The target is a peptidase M23 domain-containing protein from Nitrospirota.

Target sequence: MLARVRSEKVMYVKAVEELEKSAQRIEGLIREFEARRKASASARTAPAGEGLARLKGRLGWPTEGDVVALFGRQKHPKFETYVQRKGIEIRAGHGTVIRSVSDGVVAFADWMRGYGLLAIVDHGEGFFSLYAHASKLLVGVGDSVRGHQPIGEIGDTGLTGESTLYFELRQGGEALDPLAWLVRRR

Starting minibinder sequence: NEKKEAFKEFLKEMKKDFEKFMEFVKEMDDADEVELEVVSFLVFQKDYIFQQFMESGKEPDEETVEYLAEALKQFEEFRDALREFLKEKKARQ

Predicted complex (target, then binder):
Amino acid sequence: MLARVRSEKVMYVKAVEELEKSAQRIEGLIREFEARRKASASARTAPAGEGLARLKGRLGWPTEGDVVALFGRQKHPKFETYVQRKGIEIRAGHGTVIRSVSDGVVAFADWMRGYGLLAIVDHGEGFFSLYAHASKLLVGVGDSVRGHQPIGEIGDTGLTGESTLYFELRQGGEALDPLAWLVRRR
Amino acid sequence: NEKKEAFKEFLKEMKKDFEKFMEFVKEMDDADEVELEVVSFLVFQKDYIFQQFMESGKEPDEETVEYLAEALKQFEEFRDALREFLKEKKARQ
């Protein structure tokens, strides 16, 4: 019993440390894609396309379901505890389709500790979207995707083991509140 | 040390929060609303636990590791209790 408990403790601590490394890895990937796009834009005079910025407040949802975790500094409505989040979580059934929120190119599509099965889509103009906790990905790195195209299925591969999509939206490495971008549901 | 006492208080508060939350959901009628509240609570509690321990140090000592493991064990016990309650709630509908 004690040996098993000690082994489980080591596993949990290592998982926490890997979460910090995963967050740093995502930050690094975004910086690298920004640097590559900036260098490419320098070499070519490409017109600005219709940008994701025009879709603020009108972006299509990445999946169906109910929001169960909000972006930013959140106080629990009944307790004196706070969390800080870079994205939202959406509760839906296991296997529910995940869709890209806009046109883009897949920048990452693999397992990442703390995030489970993760896809990252580069939408241009510094915008990236992250889709985690998937049970399955339907796309790979380098694939072009259209808005609303299926890119994966909701799973329970995140740390809670609940069936949710973890979703982030970022610009220039800065996390944005997805609910300020997604079309209102009423 | 000060970190050790903070972790003890954190564990006490986890238990109080769970008991308060259980009383809250016992008074709700709609099983679908109960389910969303339970999932939201579990996600919040897990995020809170990990944030507390990530903020406490870069290289945790053995005592910190023990408190983290106890916090996660309590979380799993609370999760299992809430999932069982939810099953019973859905069965009565």

All structures and binding outcomes here are computed predictions, with no experiment behind them.

## Candidate 1: F44H

Binder Phe44, in helix 2, lies against target Lys75, His76, Thr81, Tyr82 and Val83. Checked in silico, F44H looks like a large downgrade. The variant cannot be placed reliably on the target, so there are no new contacts to explain the loss. In this sequence, a smaller, more polar ring may be too little to hold the site. The starting design remains the template.

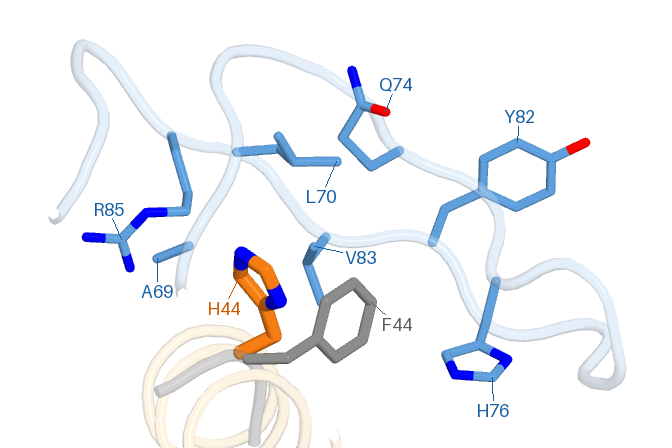
F44H, with the old side chain in gray, the new one in orange, and target residues including His76, Tyr82 and Val83 in blue. The close-ups each come from a single predicted structure, whose polar contacts are dashed; the discussion ignores those that don't recur across predictions.

## Candidate 2: S40F+F50R

In binder helix 2, Ser40 hydrogen-bonds to the backbone of target Val68, and Phe50 rests on target Val16, Leu19 and Leu159. The S40F+F50R variant is predicted to bind far worse and is dropped. No dependable complex emerges. Phenylalanine cannot make serine's hydrogen bond, and arginine brings charge to a hydrophobic patch, so either could be responsible.

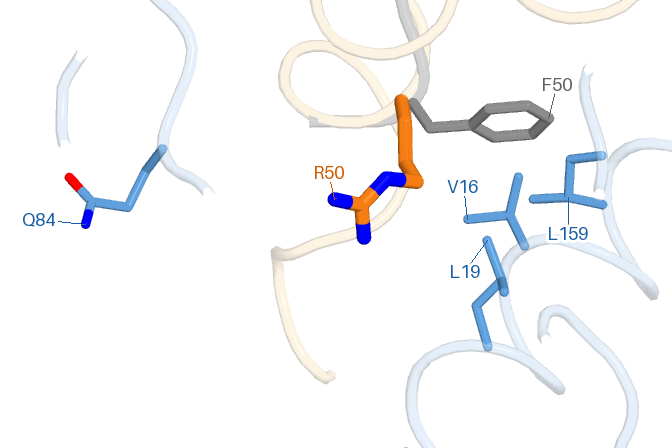
F50R, overlaid on the template's pose, with target Val16, Leu19 and Leu159.

## Candidate 3: F24Y

Binder Phe24, in helix 1, contacts target Lys78. The F24Y substitution enhances predicted affinity and enters the template. Tyr24 keeps the same partner, while binder Asp47 is no longer close to the like charge of target Glu89. Tyrosine may suit a lysine neighbor by offering both a ring and a polar tip, though the local contacts do not explain the gain.

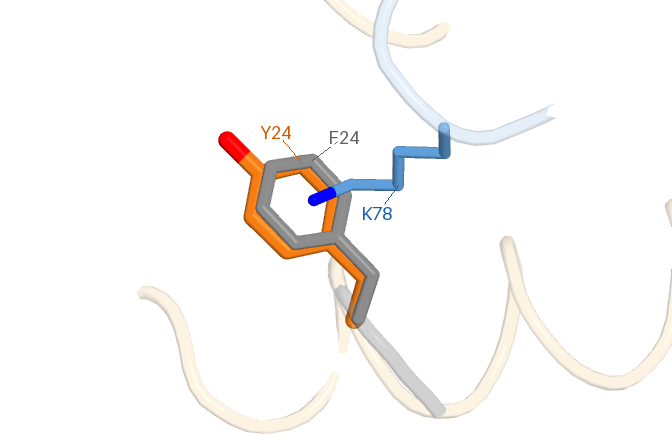
F24Y beside target Lys78.

## Candidate 4: Q51Y+R79S

Binder Gln51, in helix 2, touches target Val83 and Gln84 and hydrogen-bonds to the latter's backbone. Binder Arg79, in helix 3, bonds to the backbone of target Thr160. Should the binder carry Q51Y+R79S, its affinity is expected to fall sharply, so the template stands. The variant's placement is uncertain. Both backbone bonds are plausibly lost, but their effects cannot be separated here.

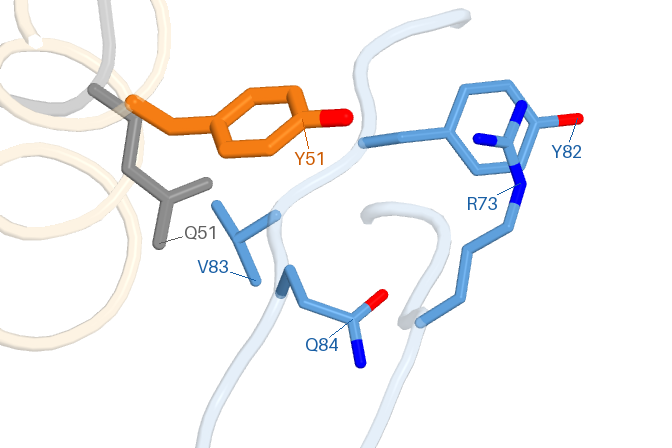
Q51Y with target Arg73, Tyr82, Val83 and Gln84.

## Candidate 5: D17S+R83T

Binder Asp17, in helix 1, sits against target Phe79. Binder Arg83, in helix 3, forms a salt bridge with target Glu162 and a hydrogen bond to the Gly161 backbone. The short version for D17S+R83T: much worse predicted binding, and neither substitution is kept.

Ser17 only grazes target Phe79, and Thr83 has no lasting partner. Binder Leu42 and Arg79 gain contacts with target Thr160 and Leu159 respectively, but binder Asp47 again nears target Glu89. Both new side chains seem too short to do their predecessors' work.

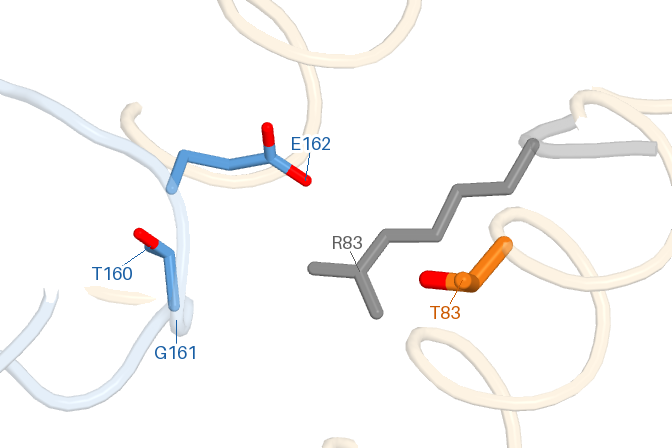
R83T with target Thr160, Gly161 and Glu162.

## Candidate 6: Q51N

Binder Gln51 reaches target Val83 and Gln84, and asparagine offers the same amide one carbon closer to the helix. Within the binder, Q51N decreases computed affinity and is set aside. Asn51 still touches target Val83 but loses Gln84, including the backbone hydrogen bond. Binder Asp47 also settles against target Arg85 and near the like-charged Glu89. The amide probably needs glutamine's reach.

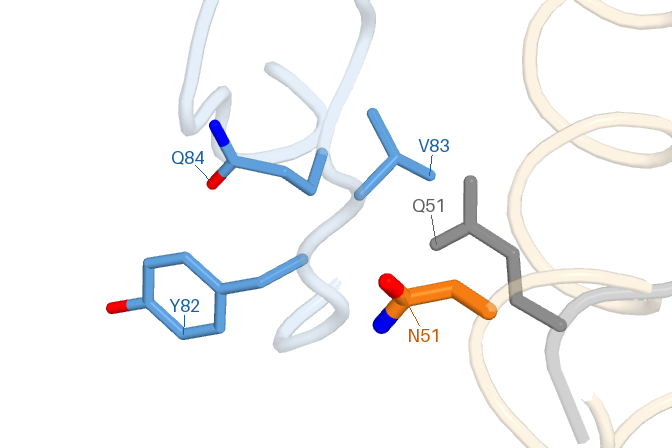
Q51N with target Tyr82, Val83 and Gln84.

## Candidate 7: R79A

Binder Arg79 donates a hydrogen bond to the backbone of target Thr160. In silico, R79A looks like a major downgrade, and the template keeps arginine. No trustworthy binding mode is found. Alanine's side chain cannot make that bond, which suggests that arginine helps fasten helix 3 to this target loop.

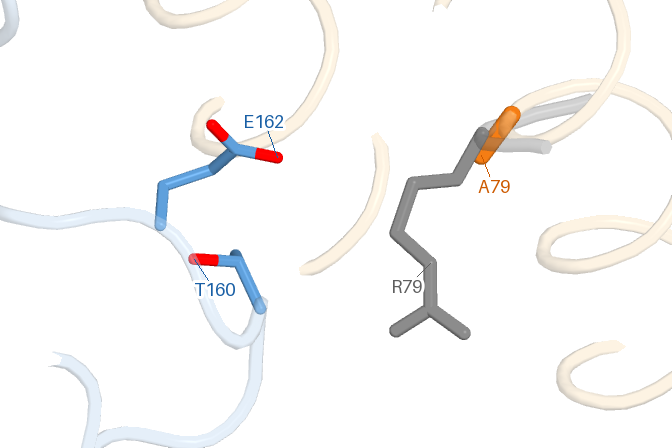
R79A, overlaid on the template's pose, with target Thr160 and Glu162.

## Candidate 8: D47E

Binder Asp47, in helix 2, touches target Val83 and forms a salt bridge with target Arg85. For the D47E variant, the modelled interface binds far worse, so aspartate stays. The complex is too uncertain to read contacts from. Since the charge is unchanged, the extra length may misalign the salt bridge or carry the acid toward target Glu89.

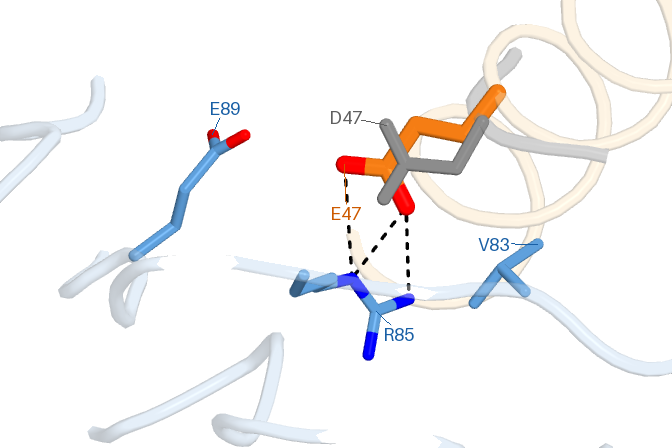
D47E with target Val83, Arg85 and Glu89.

## Candidate 9: D17M+E76F

Binder Asp17 contacts target Phe79, while binder Glu76, in helix 3, only brushes target Tyr12. The D17M+E76F substitutions enhance predicted affinity, and both join the template. Met17 keeps the contact with target Phe79, and Phe76 now lies against target Tyr12, although binder Phe44 loses target Lys75. Each substitution replaces an acid facing an aromatic ring with a nonpolar group, a likely better match, but neither can be credited alone.

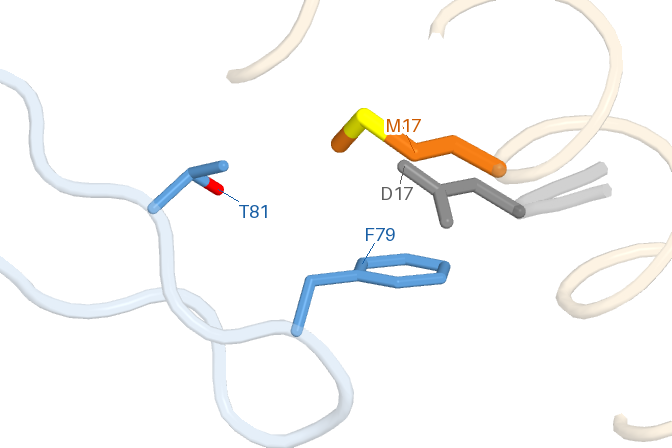
D17M with target Phe79 and Thr81.

## Candidate 10: R83Q

Binder Arg83 holds both target Glu162 and the Gly161 backbone. Should the binder carry R83Q, its affinity is expected to fall, so the template is unchanged. Gln83 hydrogen-bonds to Glu162 but gives up the salt bridge and the backbone bond. Binder Arg79 forms its own salt bridge with Glu162, which apparently cannot replace a long, positive side chain at position 83.

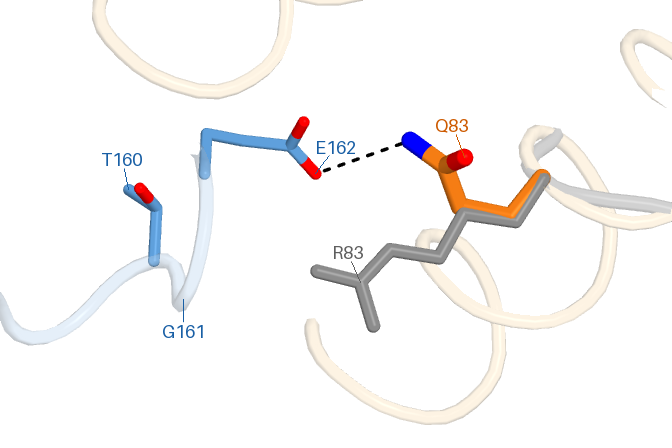
R83Q with target Thr160, Gly161 and Glu162.

## Candidate 11: L36E+A69M

Binder Leu36, in helix 2, leans on target Asp66 and Arg91. Binder Ala69, in helix 3, nestles against target Tyr12 and Val13. The short version for L36E+A69M: far worse computed binding, and the pair is discarded.

Glu36 loses target Arg91 and puts its negative charge beside Asp66. Met69 only skims target Glu8, and binder Val65 and Lys73 lose contact with target Val16 and Tyr12 respectively. Charge repulsion and a bulky residue displacing helix 3 could both contribute.

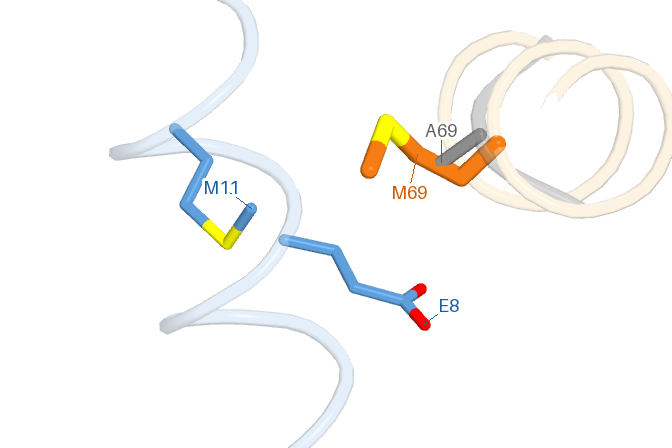
A69M, with the template overlaid on the variant's pose, near target Glu8 and Met11.

## Candidate 12: Y48E

Binder Tyr48, in helix 2, covers target Thr81. Within the binder, Y48E greatly decreases predicted affinity and is not carried forward. The variant has no well-defined position on the target. Glutamate probably cannot replace the ring's broad surface, and it adds a negative charge next to binder Asp47.

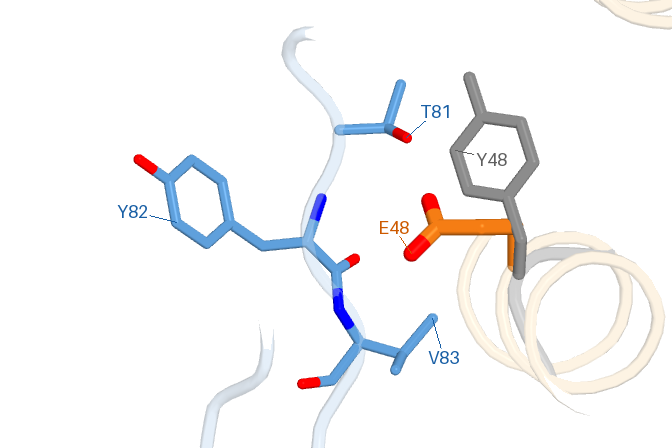
Y48E, overlaid on the template's pose, with target Thr81, Tyr82 and Val83.

## Candidate 13: V39A+F76S

Binder Val39, in helix 2, fits among target Val68, Arg91 and Glu162, and binder Phe76 meets target Tyr12. Checked in silico, V39A+F76S looks like a steep downgrade, and the template stands. Ala39 retains only Glu162. Ser76 hydrogen-bonds to Tyr12, which binder Leu72 now also touches. Lost nonpolar packing at one or both sites is the likely cost.

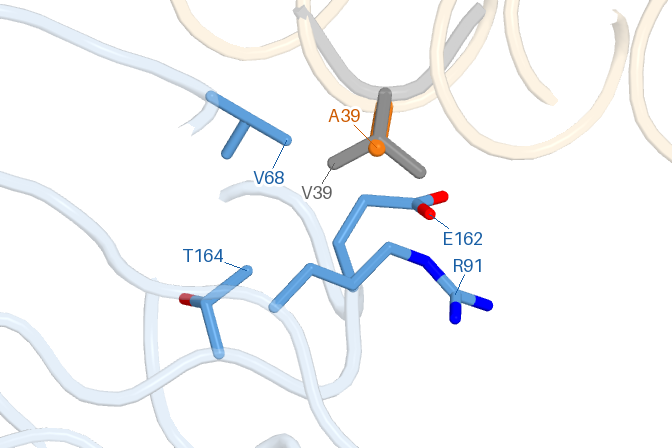
V39A with target Val68, Arg91, Glu162 and Thr164.

## Candidate 14: F44H

In the current template, binder Phe44 contacts target His76, Thr81, Tyr82 and Val83. For this F44H variant, the modelled interface binds better, and it becomes the template.

His44 hydrogen-bonds to both the backbone and side chain of target Thr81, keeps His76 and Val83, and trades Tyr82 for Lys75. Binder Phe21 gains target Phe79, and binder Phe76 gains target Leu159. The same substitution fares far worse in candidate 1, which lacks F24Y, D17M and E76F. Those changes may steady the complex enough for histidine to find its polar partners.

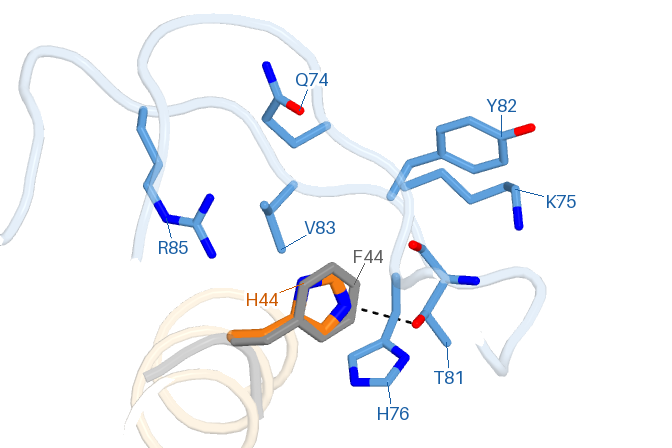
F44H with target Lys75, His76, Thr81 and Val83.

## Candidate 15: V43I

Binder Val43, in helix 2, touches target Glu89. The V43I substitution is roughly neutral for predicted affinity, so valine stays. Ile43 keeps Glu89 and also reaches target Ala69. There seems to be room for another carbon, but little reward for it.

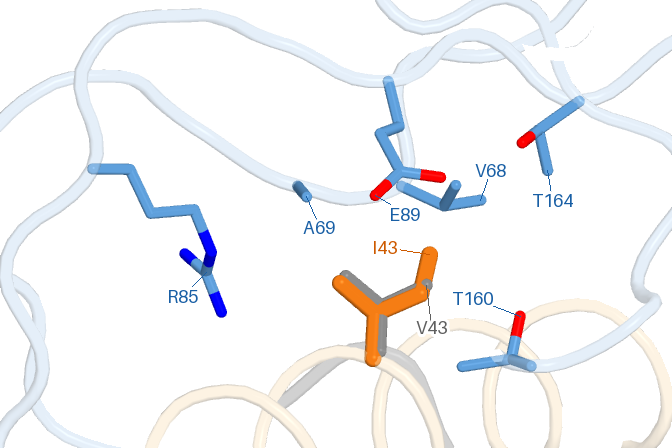
V43I with target Val68, Ala69 and Glu89.

## Candidate 16: K46R

Binder Lys46, in helix 2, runs along target Leu159 and Thr160. Should the binder carry K46R, its affinity is expected to hold about steady, and lysine is retained. Arg46 keeps Thr160 and forms a salt bridge with target Glu89, but leaves Leu159. Binder Phe76 also loses Leu159, and binder Val39 loses target Glu162. The lost packing may cancel the new charge pair.

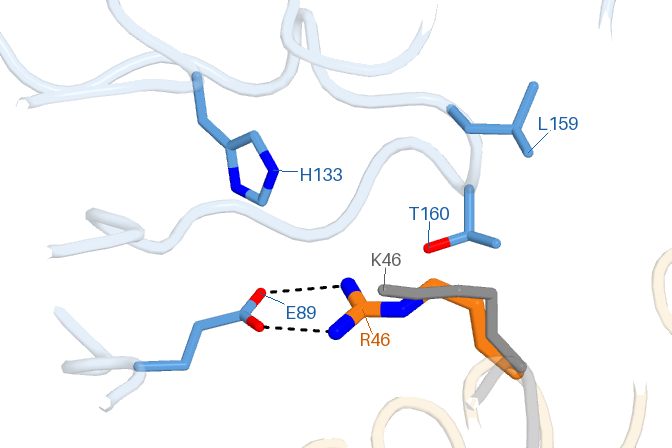
K46R with target Glu89, His133, Leu159 and Thr160.

## The best design

Candidate 14 is the best overall. It carries D17M+F24Y+F44H+E76F and is predicted to bind far better than the starting design, with a confidently modelled interface.

Final sequence: NEKKEAFKEFLKEMKKMFEKFMEYVKEMDDADEVELEVVSFLVHQKDYIFQQFMESGKEPDEETVEYLAEALKQFFEFRDALREFLKEKKARQ

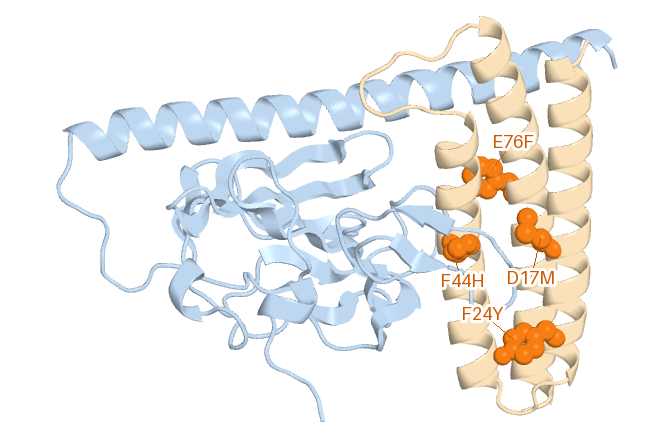
The final complex, with the target in pale blue, the binder in pale orange and the substituted side chains as orange spheres.

## What this target wants

The predictions favor a binder whose helix 2 combines nonpolar packing with polar groups of precise length. Binder Val39 meets target Val68 and Arg91, Tyr48 covers target Thr81, and Phe50 rests on target Leu19 and Leu159. Aspartate at 47 pairs with target Arg85, and glutamine at 51 reaches the target Gln84 backbone. Histidine at 44 bonds to target Thr81, but is favored only in the template carrying the other retained substitutions. Positions 43 and 46 tolerate conservative swaps.

On the flanks, the predictions favor tyrosine at 24 beside target Lys78 and, tested as a pair, methionine at 17 and phenylalanine at 76 against target Phe79 and Tyr12. Arginines at binder positions 79 and 83 hold the target loop from Thr160 to Glu162.

They disfavor shortening those arginines, lengthening Asp47, shortening Gln51 or putting an acid at 48. Paired substitutions also suggest, less firmly, avoiding charge at 36 and 50, bulk at 40 and 69, and smaller side chains at 39 and 76.